Biochemist: Which surface of the target does this binder cover?

Structural biologist: A patch of helices and loops, mixing charged and hydrophobic side chains, on a death-on-curing family toxin from a Bacillota type II toxin-antitoxin system. The structures and the effects on binding are all computed, not measured.

Biochemist: The target sequence is: MILYFDYLQAIKEHNNIIEQSGGLSGAKDIGKLDSVLQFIQNDYYYPTFEEKITHLVYGIAFNHPFLDGNKRSSIALGALFLKINGYDRHVVDIFLKEMENIVLITVIKKITKDELSEIIALLINELPYPEPLQLKIIEALEYYNDNFNAF

The starting minibinder, 91 residues long, is: MLSEVAEEFLAEENLKEYLLYGSERDARDTLKVIMFGDEDAEVTDRSIEIFQRLHKLLLEAMREARASGGANVEALAERFRREVEEGFREM

Predicted starting complex, target first:
């Protein structure tokens, strides 16, 4: 049985992230946030935990329901979803560490949403990336650093 | 044509509040989603150049708004909104 949190808990987690690392707190669209949180509970669209957590992260990172800190919050809310569903601290820590870069290269279209889902599934099941995927991630991060970090 | 996310970010009240209190660390990531998050958006050498320009302008607007205690934030928000709209037309 999968455990879920509501938008009030999500806002609380967002507020904690902003308090710890700065920025502007608050939701600009509670309806968008609530929509993502309700939609992942629909087993017709998201039959597996892996598909649910992928859409949770993707939905927050790309729809920007918060005024600020949407990437940070997407990753933190994904970690919360892991925690309440009994994933070990080690898995949660690896997820938090790895997803920072993975969300970045997804936004610039170097990996697809399907590949994001594959990466998340591998991380939370403690499996290595297949070599083709690993090479794609490395190339995407080099491209990102060459083109988006030059400020 | 601006995305829904871009339109929401550029709405006067949201943008003014972001210029005063938003995270400079998140500004780069926020702008990336604004410019590239749409399914149809293309990542090209040209759009990356425009991104770099808009990111610099956003940081300058944030810093200038804060240095004046918000006194010029309405003008800075309007100017930045116009720069984003011009950037989208150039892509």
């Amino acid at each position: 049985m999968i455990l879920y949190f509501d938008y009030l808990q999500a806002i609380k987690e967002h507020n904690n992230i902003i308090e710890q690392s700065g920025g502007l707190s608050g939701a600009k669209d509670i309806g968008k946030l609530d929509s993502v949180l309700q939609f992942i509970q629909n087993d017709y669209y998201y039959p597996t935990f892996e598909e649910k957590i992928t859409h949770l992260v993707y939905g927050i990172a790309f729809n920007h329901p918060f005024l600020d800190g949407n990437k940070r919050s997407s990753i933190a809310l994904g970690a919360l979803f892991l925690k309440i569903n009994g994933y070990d601290r080690h898995v949660v820590d690896i997820f938090l560490k790895e997803m920072e870069n993975i969300v970045l290269i997804t936004v610039i279209k170097k990996i697809t949403k399907d590949e994001l889902s594959e990466i998340i599934a591998l991380l939370i099941n403690e499996l290595p990336y297949p070599e083709p995927l690993q090479l794609k991630i490395i190339e995407a991060l080099e491209y990102y650093n060459d083109n988006f970090n030059a400020f | 044509m601006l995305s829904e996310v871009a339109e929401e970010f550029l709405a006067e009240e949201n943008l003014k509040e972001y210029l005063l209190y938003g995270s400079e660390r998140d500004a780069r990531d926020t702008l990336k989603v604004i410019m590239f998050g749409d399914e149809d958006a293309e990542v090209t050498d040209r759009s990356i150049e425009i991104f770099q320009r808009l990111h610099k302008l956003l940081l300058e607007a944030m810093r200038e708004a804060r240095a004046s205690g918000g006194a010029n934030v309405e003008a800075l928000a309007e100017r930045f909104r116009r720069e984003v709209e011009e950037g989208f037309r150039e892509m």

What does G22I, in a binder loop, do?

Structural biologist: Predicted affinity falls sharply. The binder's Gly22 just grazes the target's Gly23, Leu24 and Asp68, and with isoleucine there the binder cannot be placed reliably. The loop may need glycine's small size or its unusual backbone angles. The start remains the running best.

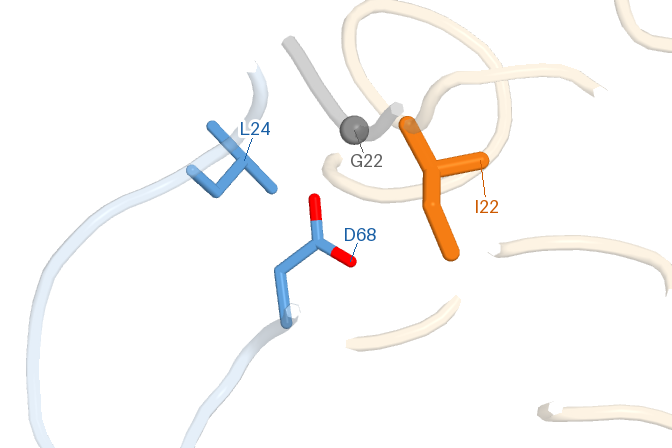
G22I beside the target's Leu24 and Asp68, with the old residue gray, the new one orange and target residues blue. Throughout, dashed lines are the polar contacts of just the one model drawn; the discussion ignores those that don't recur across predictions.

Biochemist: How about E4Q in helix 1 with F36R in helix 3?

Structural biologist: That mutant is predicted to bind much more weakly. In the start, the binder's Glu4 forms a salt bridge with target Lys32, while its Phe36 rests against target Phe148 and hydrogen-bonds through its backbone to Lys109. No dependable complex emerges for the mutant, so either the lost charge or the lost ring could be responsible.

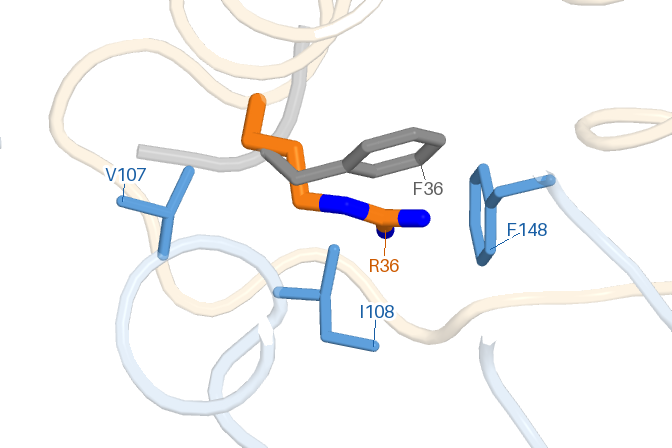
F36R with the target's Val107, Ile108 and Phe148.

Biochemist: And V33L in helix 3, with F51T and Q52A in helix 4?

Structural biologist: Predicted affinity decreases. The binder's Val33 nestles among the target's Phe62, His64 and Val107, Phe51 meets target Phe148, and Gln52 hydrogen-bonds to the backbone of target Asn147. Leucine might crowd its site, and threonine offers less hydrophobic surface, but the mutant's placement is uncertain and the edits cannot be separated.

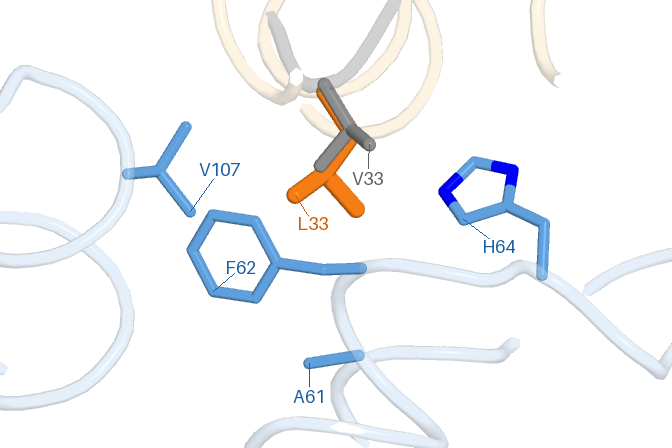
V33L among the target's Ala61, Phe62, His64 and Val107.

Biochemist: What happens with E4P plus Y21A, the latter in helix 2?

Structural biologist: Predicted affinity is about unchanged, so neither edit is kept. The binder's Pro4 gives up the salt bridge to target Lys32. Its Ala21 still touches target Leu24, as tyrosine does, and their backbones share a hydrogen bond. Both the bridge and the ring seem dispensable, unless opposing effects cancel.

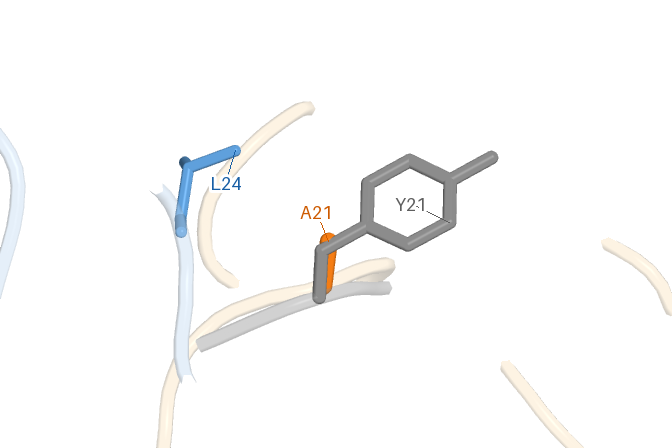
Y21A next to the target's Leu24.

Biochemist: What about E8S in helix 1 and I34L in helix 3?

Structural biologist: Predicted affinity rises, and this mutant becomes the running best. The binder's Glu8 pairs with target Lys32 but also lies near the negative target Asp29. Ser8 has neither interaction and only brushes target Lys28. The binder's Leu34 lightly meets target His64, where isoleucine has no lasting contact. Relief of charge repulsion is plausible, though either edit could supply the gain.

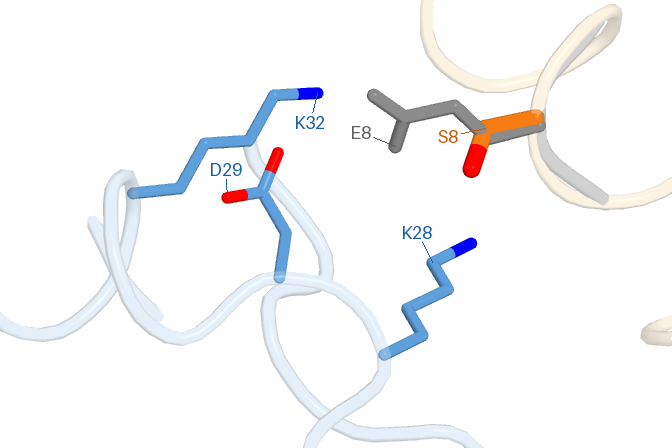
E8S near the target's Lys28, Asp29 and Lys32.

Biochemist: How does I48M, in helix 4, fare?

Structural biologist: It is expected to be a far weaker binder. The binder's Ile48 sits against the target's Asn147 and Phe148, and the methionine mutant has no trustworthy docked arrangement. Both residues are hydrophobic, which suggests that isoleucine's compact, branched shape matters here.

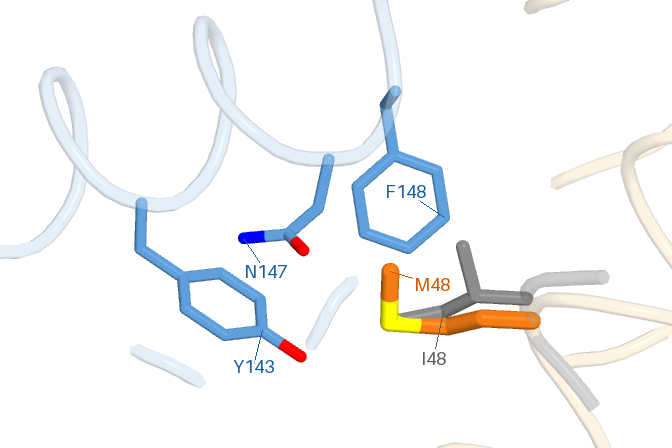
I48M with the target's Tyr143, Asn147 and Phe148.

Biochemist: Suppose G22V comes with D26I and F36V in helix 3?

Structural biologist: Predicted affinity falls steeply. The edits remove the loop glycine, the salt bridge from binder Asp26 to target Arg72, and the ring that meets target Phe148. The new contacts cannot be read with confidence. Given G22I, a branched residue at 22 might be enough to explain it.

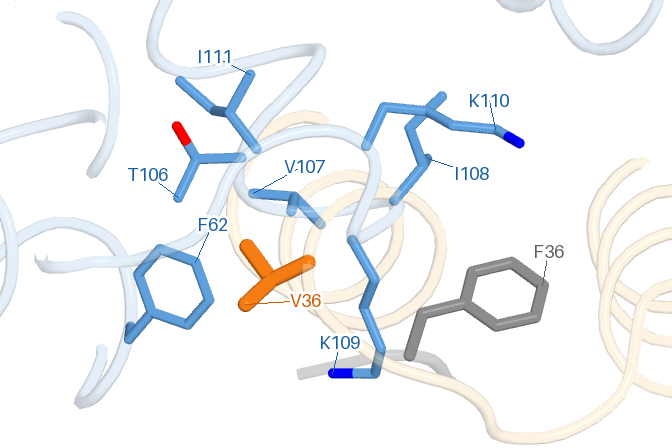
F36V laid onto the earlier design's pose, near the target's Val107, Ile108 and Lys109.

Biochemist: And R28F with V33Y, both in helix 3?

Structural biologist: There is a large decrease in predicted affinity. The binder's Arg28 hydrogen-bonds to target Asn149 and the backbone of Phe151, which a phenylalanine side chain cannot do. Tyrosine may also be too big for valine's place by target Phe62 and His64. Both ideas are inferences, since the mutant finds no clear binding position.

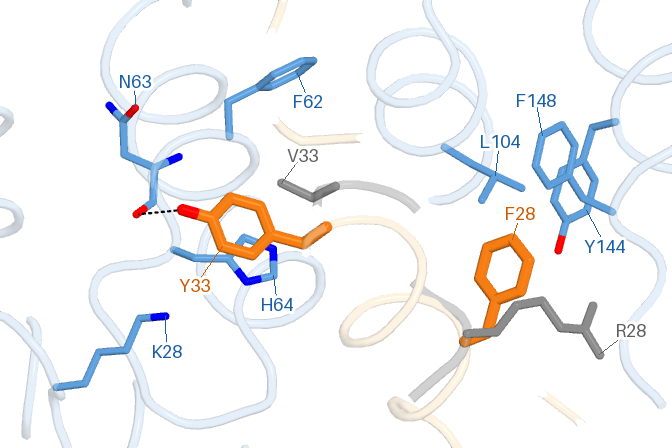
V33Y and R28F with target residues including Phe62, His64, Tyr144 and Phe148.

Biochemist: What does S23K do, in the loop after helix 2?

Structural biologist: The mutant is predicted to bind more weakly. The binder's Lys23 keeps serine's backbone hydrogen bond to target Asp68, and adds packing against the target's Ser21 and Gly22 and a hydrogen bond to the Ser21 backbone. However, it brings a positive charge near target Arg72, and that repulsion may outweigh the extra contacts.

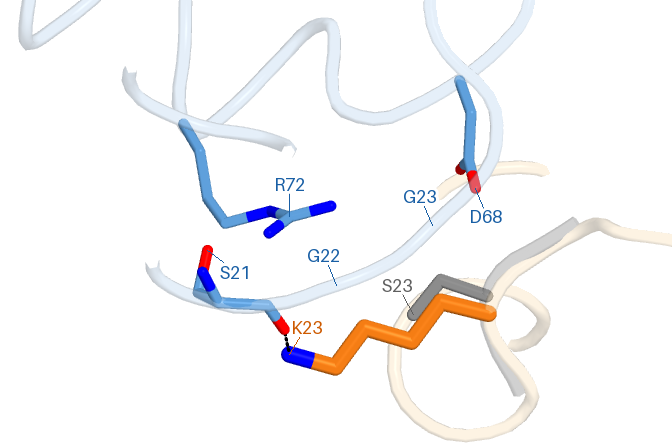
S23K beside the target's Ser21, Gly22, Asp68 and Arg72.

Biochemist: And F51W in helix 4?

Structural biologist: Predicted affinity stays about level, so the binder keeps Phe51. Tryptophan leans on target Phe148 just as phenylalanine does, and elsewhere binder Tyr18 gains a hydrogen bond to target Asp68. Either aromatic side chain seems to serve.

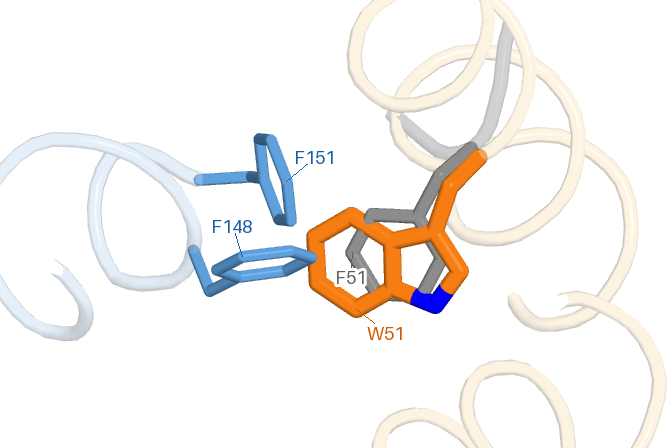
F51W with the target's Phe148 and Phe151.

Biochemist: What comes of R28K in helix 3?

Structural biologist: Predicted affinity increases greatly, and the edit joins the running best. The binder's Lys28 retains the hydrogen bond to target Asn149, bonds to the backbone of Phe148 instead of Phe151, and lies against Phe151. The charge is the same, so the slimmer lysine probably fits this stretch of the target better than arginine's broad tip.

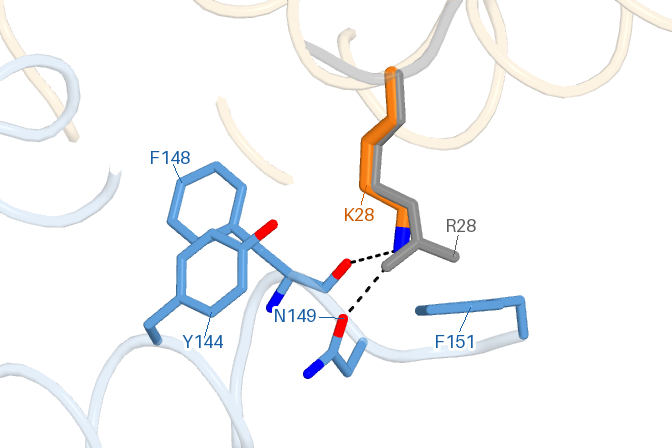
R28K among the target's Tyr144, Phe148, Asn149 and Phe151.

Biochemist: From there, what about S8D, K28F and V33Y?

Structural biologist: That is expected to be a much weaker binder. In the running best, binder Ser8 hydrogen-bonds to the target's Lys28. The mutant changes that serine, removes the hydrogen-bonding group of the binder's own Lys28 and enlarges Val33, leaving no credible complex. It shares Phe28 and Tyr33 with an earlier mutant that fares similarly, which casts suspicion on that pair.

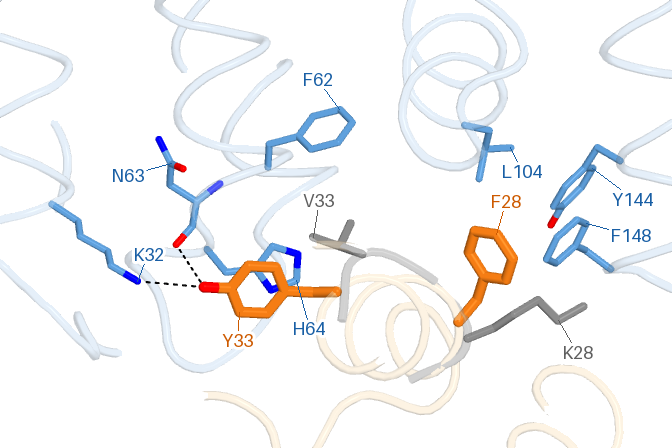
V33Y and K28F with target residues including Phe62, His64, Tyr144 and Phe148.

Biochemist: How does the loop respond to G22F?

Structural biologist: Predicted affinity falls a long way. The binder's Phe22 presses on target Asp68, and other contacts shift. Binder Tyr18 leaves Asp68 for the target's Leu24 and Leu67, and binder Arg25 meets target Arg72. The binder's Asn14 and Lys28 lose their packing with target Leu67 and Phe151, respectively. Bulk at 22 apparently disturbs the fit well beyond the loop.

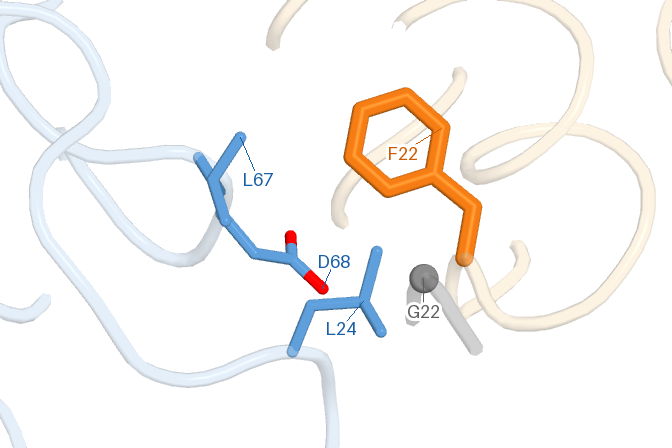
G22F near the target's Leu24, Leu67 and Asp68.

Biochemist: What about E4Q and V5L in helix 1, with N14T in helix 2?

Structural biologist: This mutant is predicted to bind more weakly. The binder's Gln4 loses the bridge to target Lys32. Its Leu5 only skims target Asn63 and His64, where valine sits snugly, and Thr14 makes slighter contact with target Leu67 than asparagine does. The binder's Ser8 hydrogen bond and Lys28 packing also disappear, so several small losses may add up.

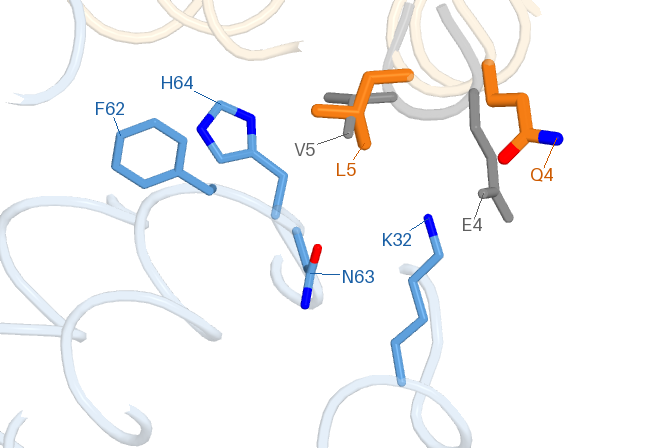
V5L and E4Q beside the target's Lys32, Phe62, Asn63 and His64.

Biochemist: And D26Y, F36M and F51A together?

Structural biologist: Predicted affinity decreases drastically. The binder loses its salt-bridge partner for target Arg72 and both phenylalanines that contact target Phe148. Stripping that aromatic cluster is a likely cause, though where this mutant would sit is unresolved.

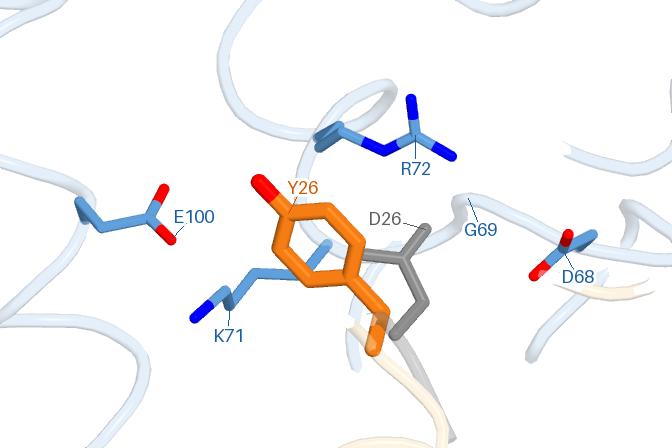
D26Y laid onto the earlier design's pose, near the target's Asp68, Lys71 and Arg72.

Biochemist: What does V5E do alongside D29G in helix 3?

Structural biologist: The pair is predicted to bind far more weakly. A charge replaces the valine lying against target Asn63 and His64, and the salt bridge from binder Asp29 to target Lys71 is removed. Glycine may also loosen the helix. With no reliable structure for the mutant, these possibilities stay open.

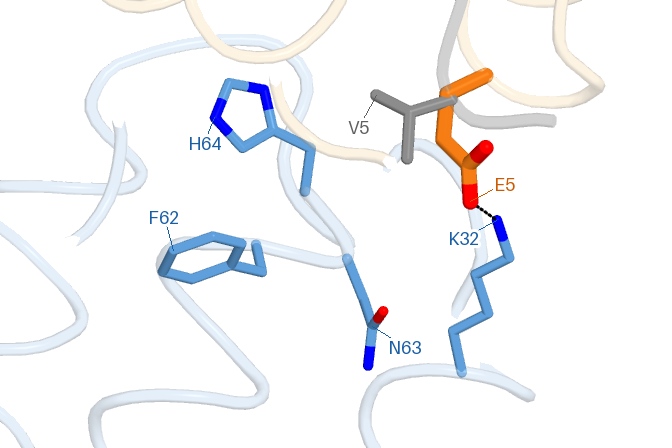
V5E with the target's Lys32, Phe62, Asn63 and His64.

Biochemist: How about Y21G, K32L and Q52K, across helices 2, 3 and 4?

Structural biologist: Predicted affinity rises sharply, and all three edits enter the running best. The binder's Lys32 hydrogen-bonds to target Tyr144 and contacts both it and Phe148, whereas Leu32 settles against Ile108 and Phe148. Binder Gly21 sheds tyrosine's packing but keeps the backbone hydrogen bond to target Leu24, which the preceding design also has. Binder Lys52 loses the hydrogen bond to target Asn147. A better hydrophobic match at 32 is an attractive explanation, but no mutant isolates it.

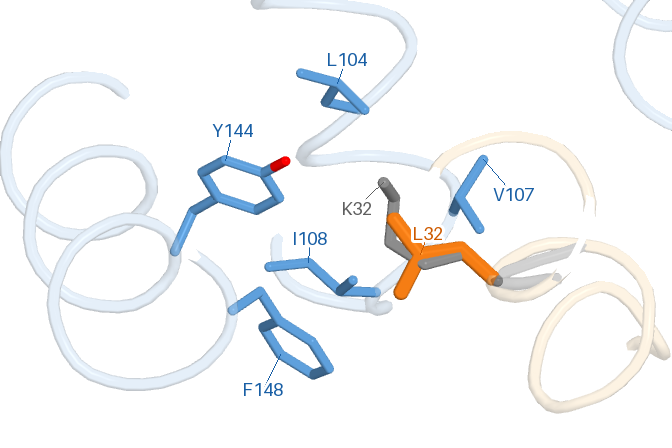
K32L among the target's Leu104, Val107, Ile108, Tyr144 and Phe148.

Biochemist: And D26Y by itself?

Structural biologist: Predicted affinity holds roughly steady, and the binder keeps Asp26. Tyrosine trades the salt bridge with target Arg72 for packing against it and removes a negative charge near target Asp68, while binder Thr30 loses contact with target His64. These effects may balance. That points toward F36M or F51A in the earlier triple mutant, although the background differs.

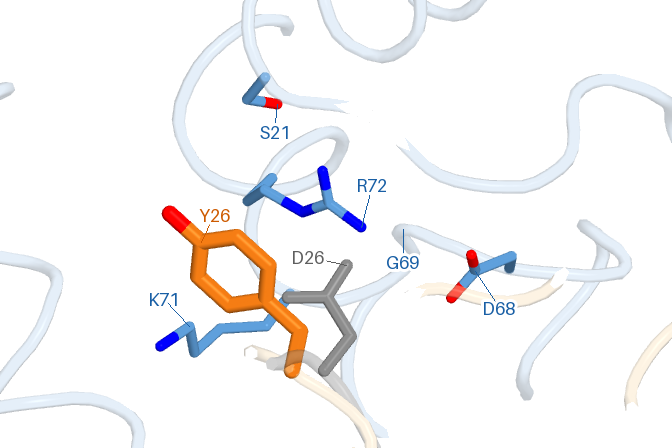
D26Y beside the target's Asp68, Gly69, Lys71 and Arg72.

Biochemist: Which design is best overall?

Structural biologist: The one carrying E8S, Y21G, R28K, K32L, I34L and Q52K. It is predicted to bind far more tightly than the start, with a confidently modelled interface. Its sequence is: MLSEVAESFLAEENLKEYLLGGSERDAKDTLLVLMFGDEDAEVTDRSIEIFKRLHKLLLEAMREARASGGANVEALAERFRREVEEGFREM

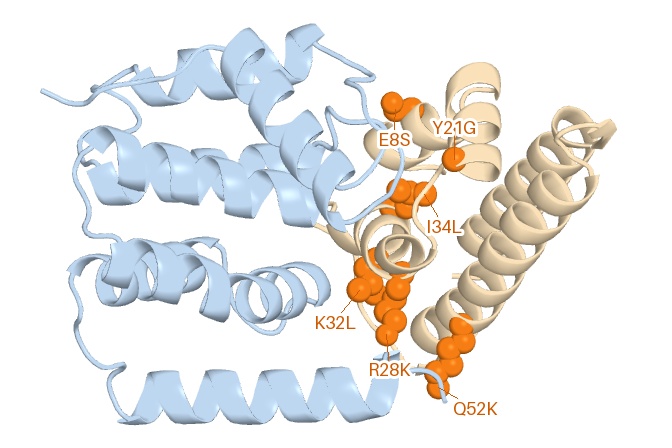
The whole final complex, with the target pale blue, the binder pale orange and side chains that differ from the start as orange spheres.

Biochemist: So what does this target want from a binder?

Structural biologist: The predictions favor hydrophobic side chains around target Phe148, supplied by the binder's Leu32, Phe36, Val43, Ile48 and an aromatic residue at 51. They favor lysine over arginine at binder position 28, reaching target Asn149 and the Phe148 backbone, and glycine at 22. The best design also retains compact valines at 5 and 33 beside target His64, and Asp29 opposite target Lys71, though the evidence there comes only from combined edits. Binder positions 21 and 26 look more tolerant.

The predictions argue against bulk at 22, lysine at 23 near target Arg72, and methionine at 48. Less directly, they discourage pairing aromatic residues at 28 and 33, or removing the rings that surround target Phe148.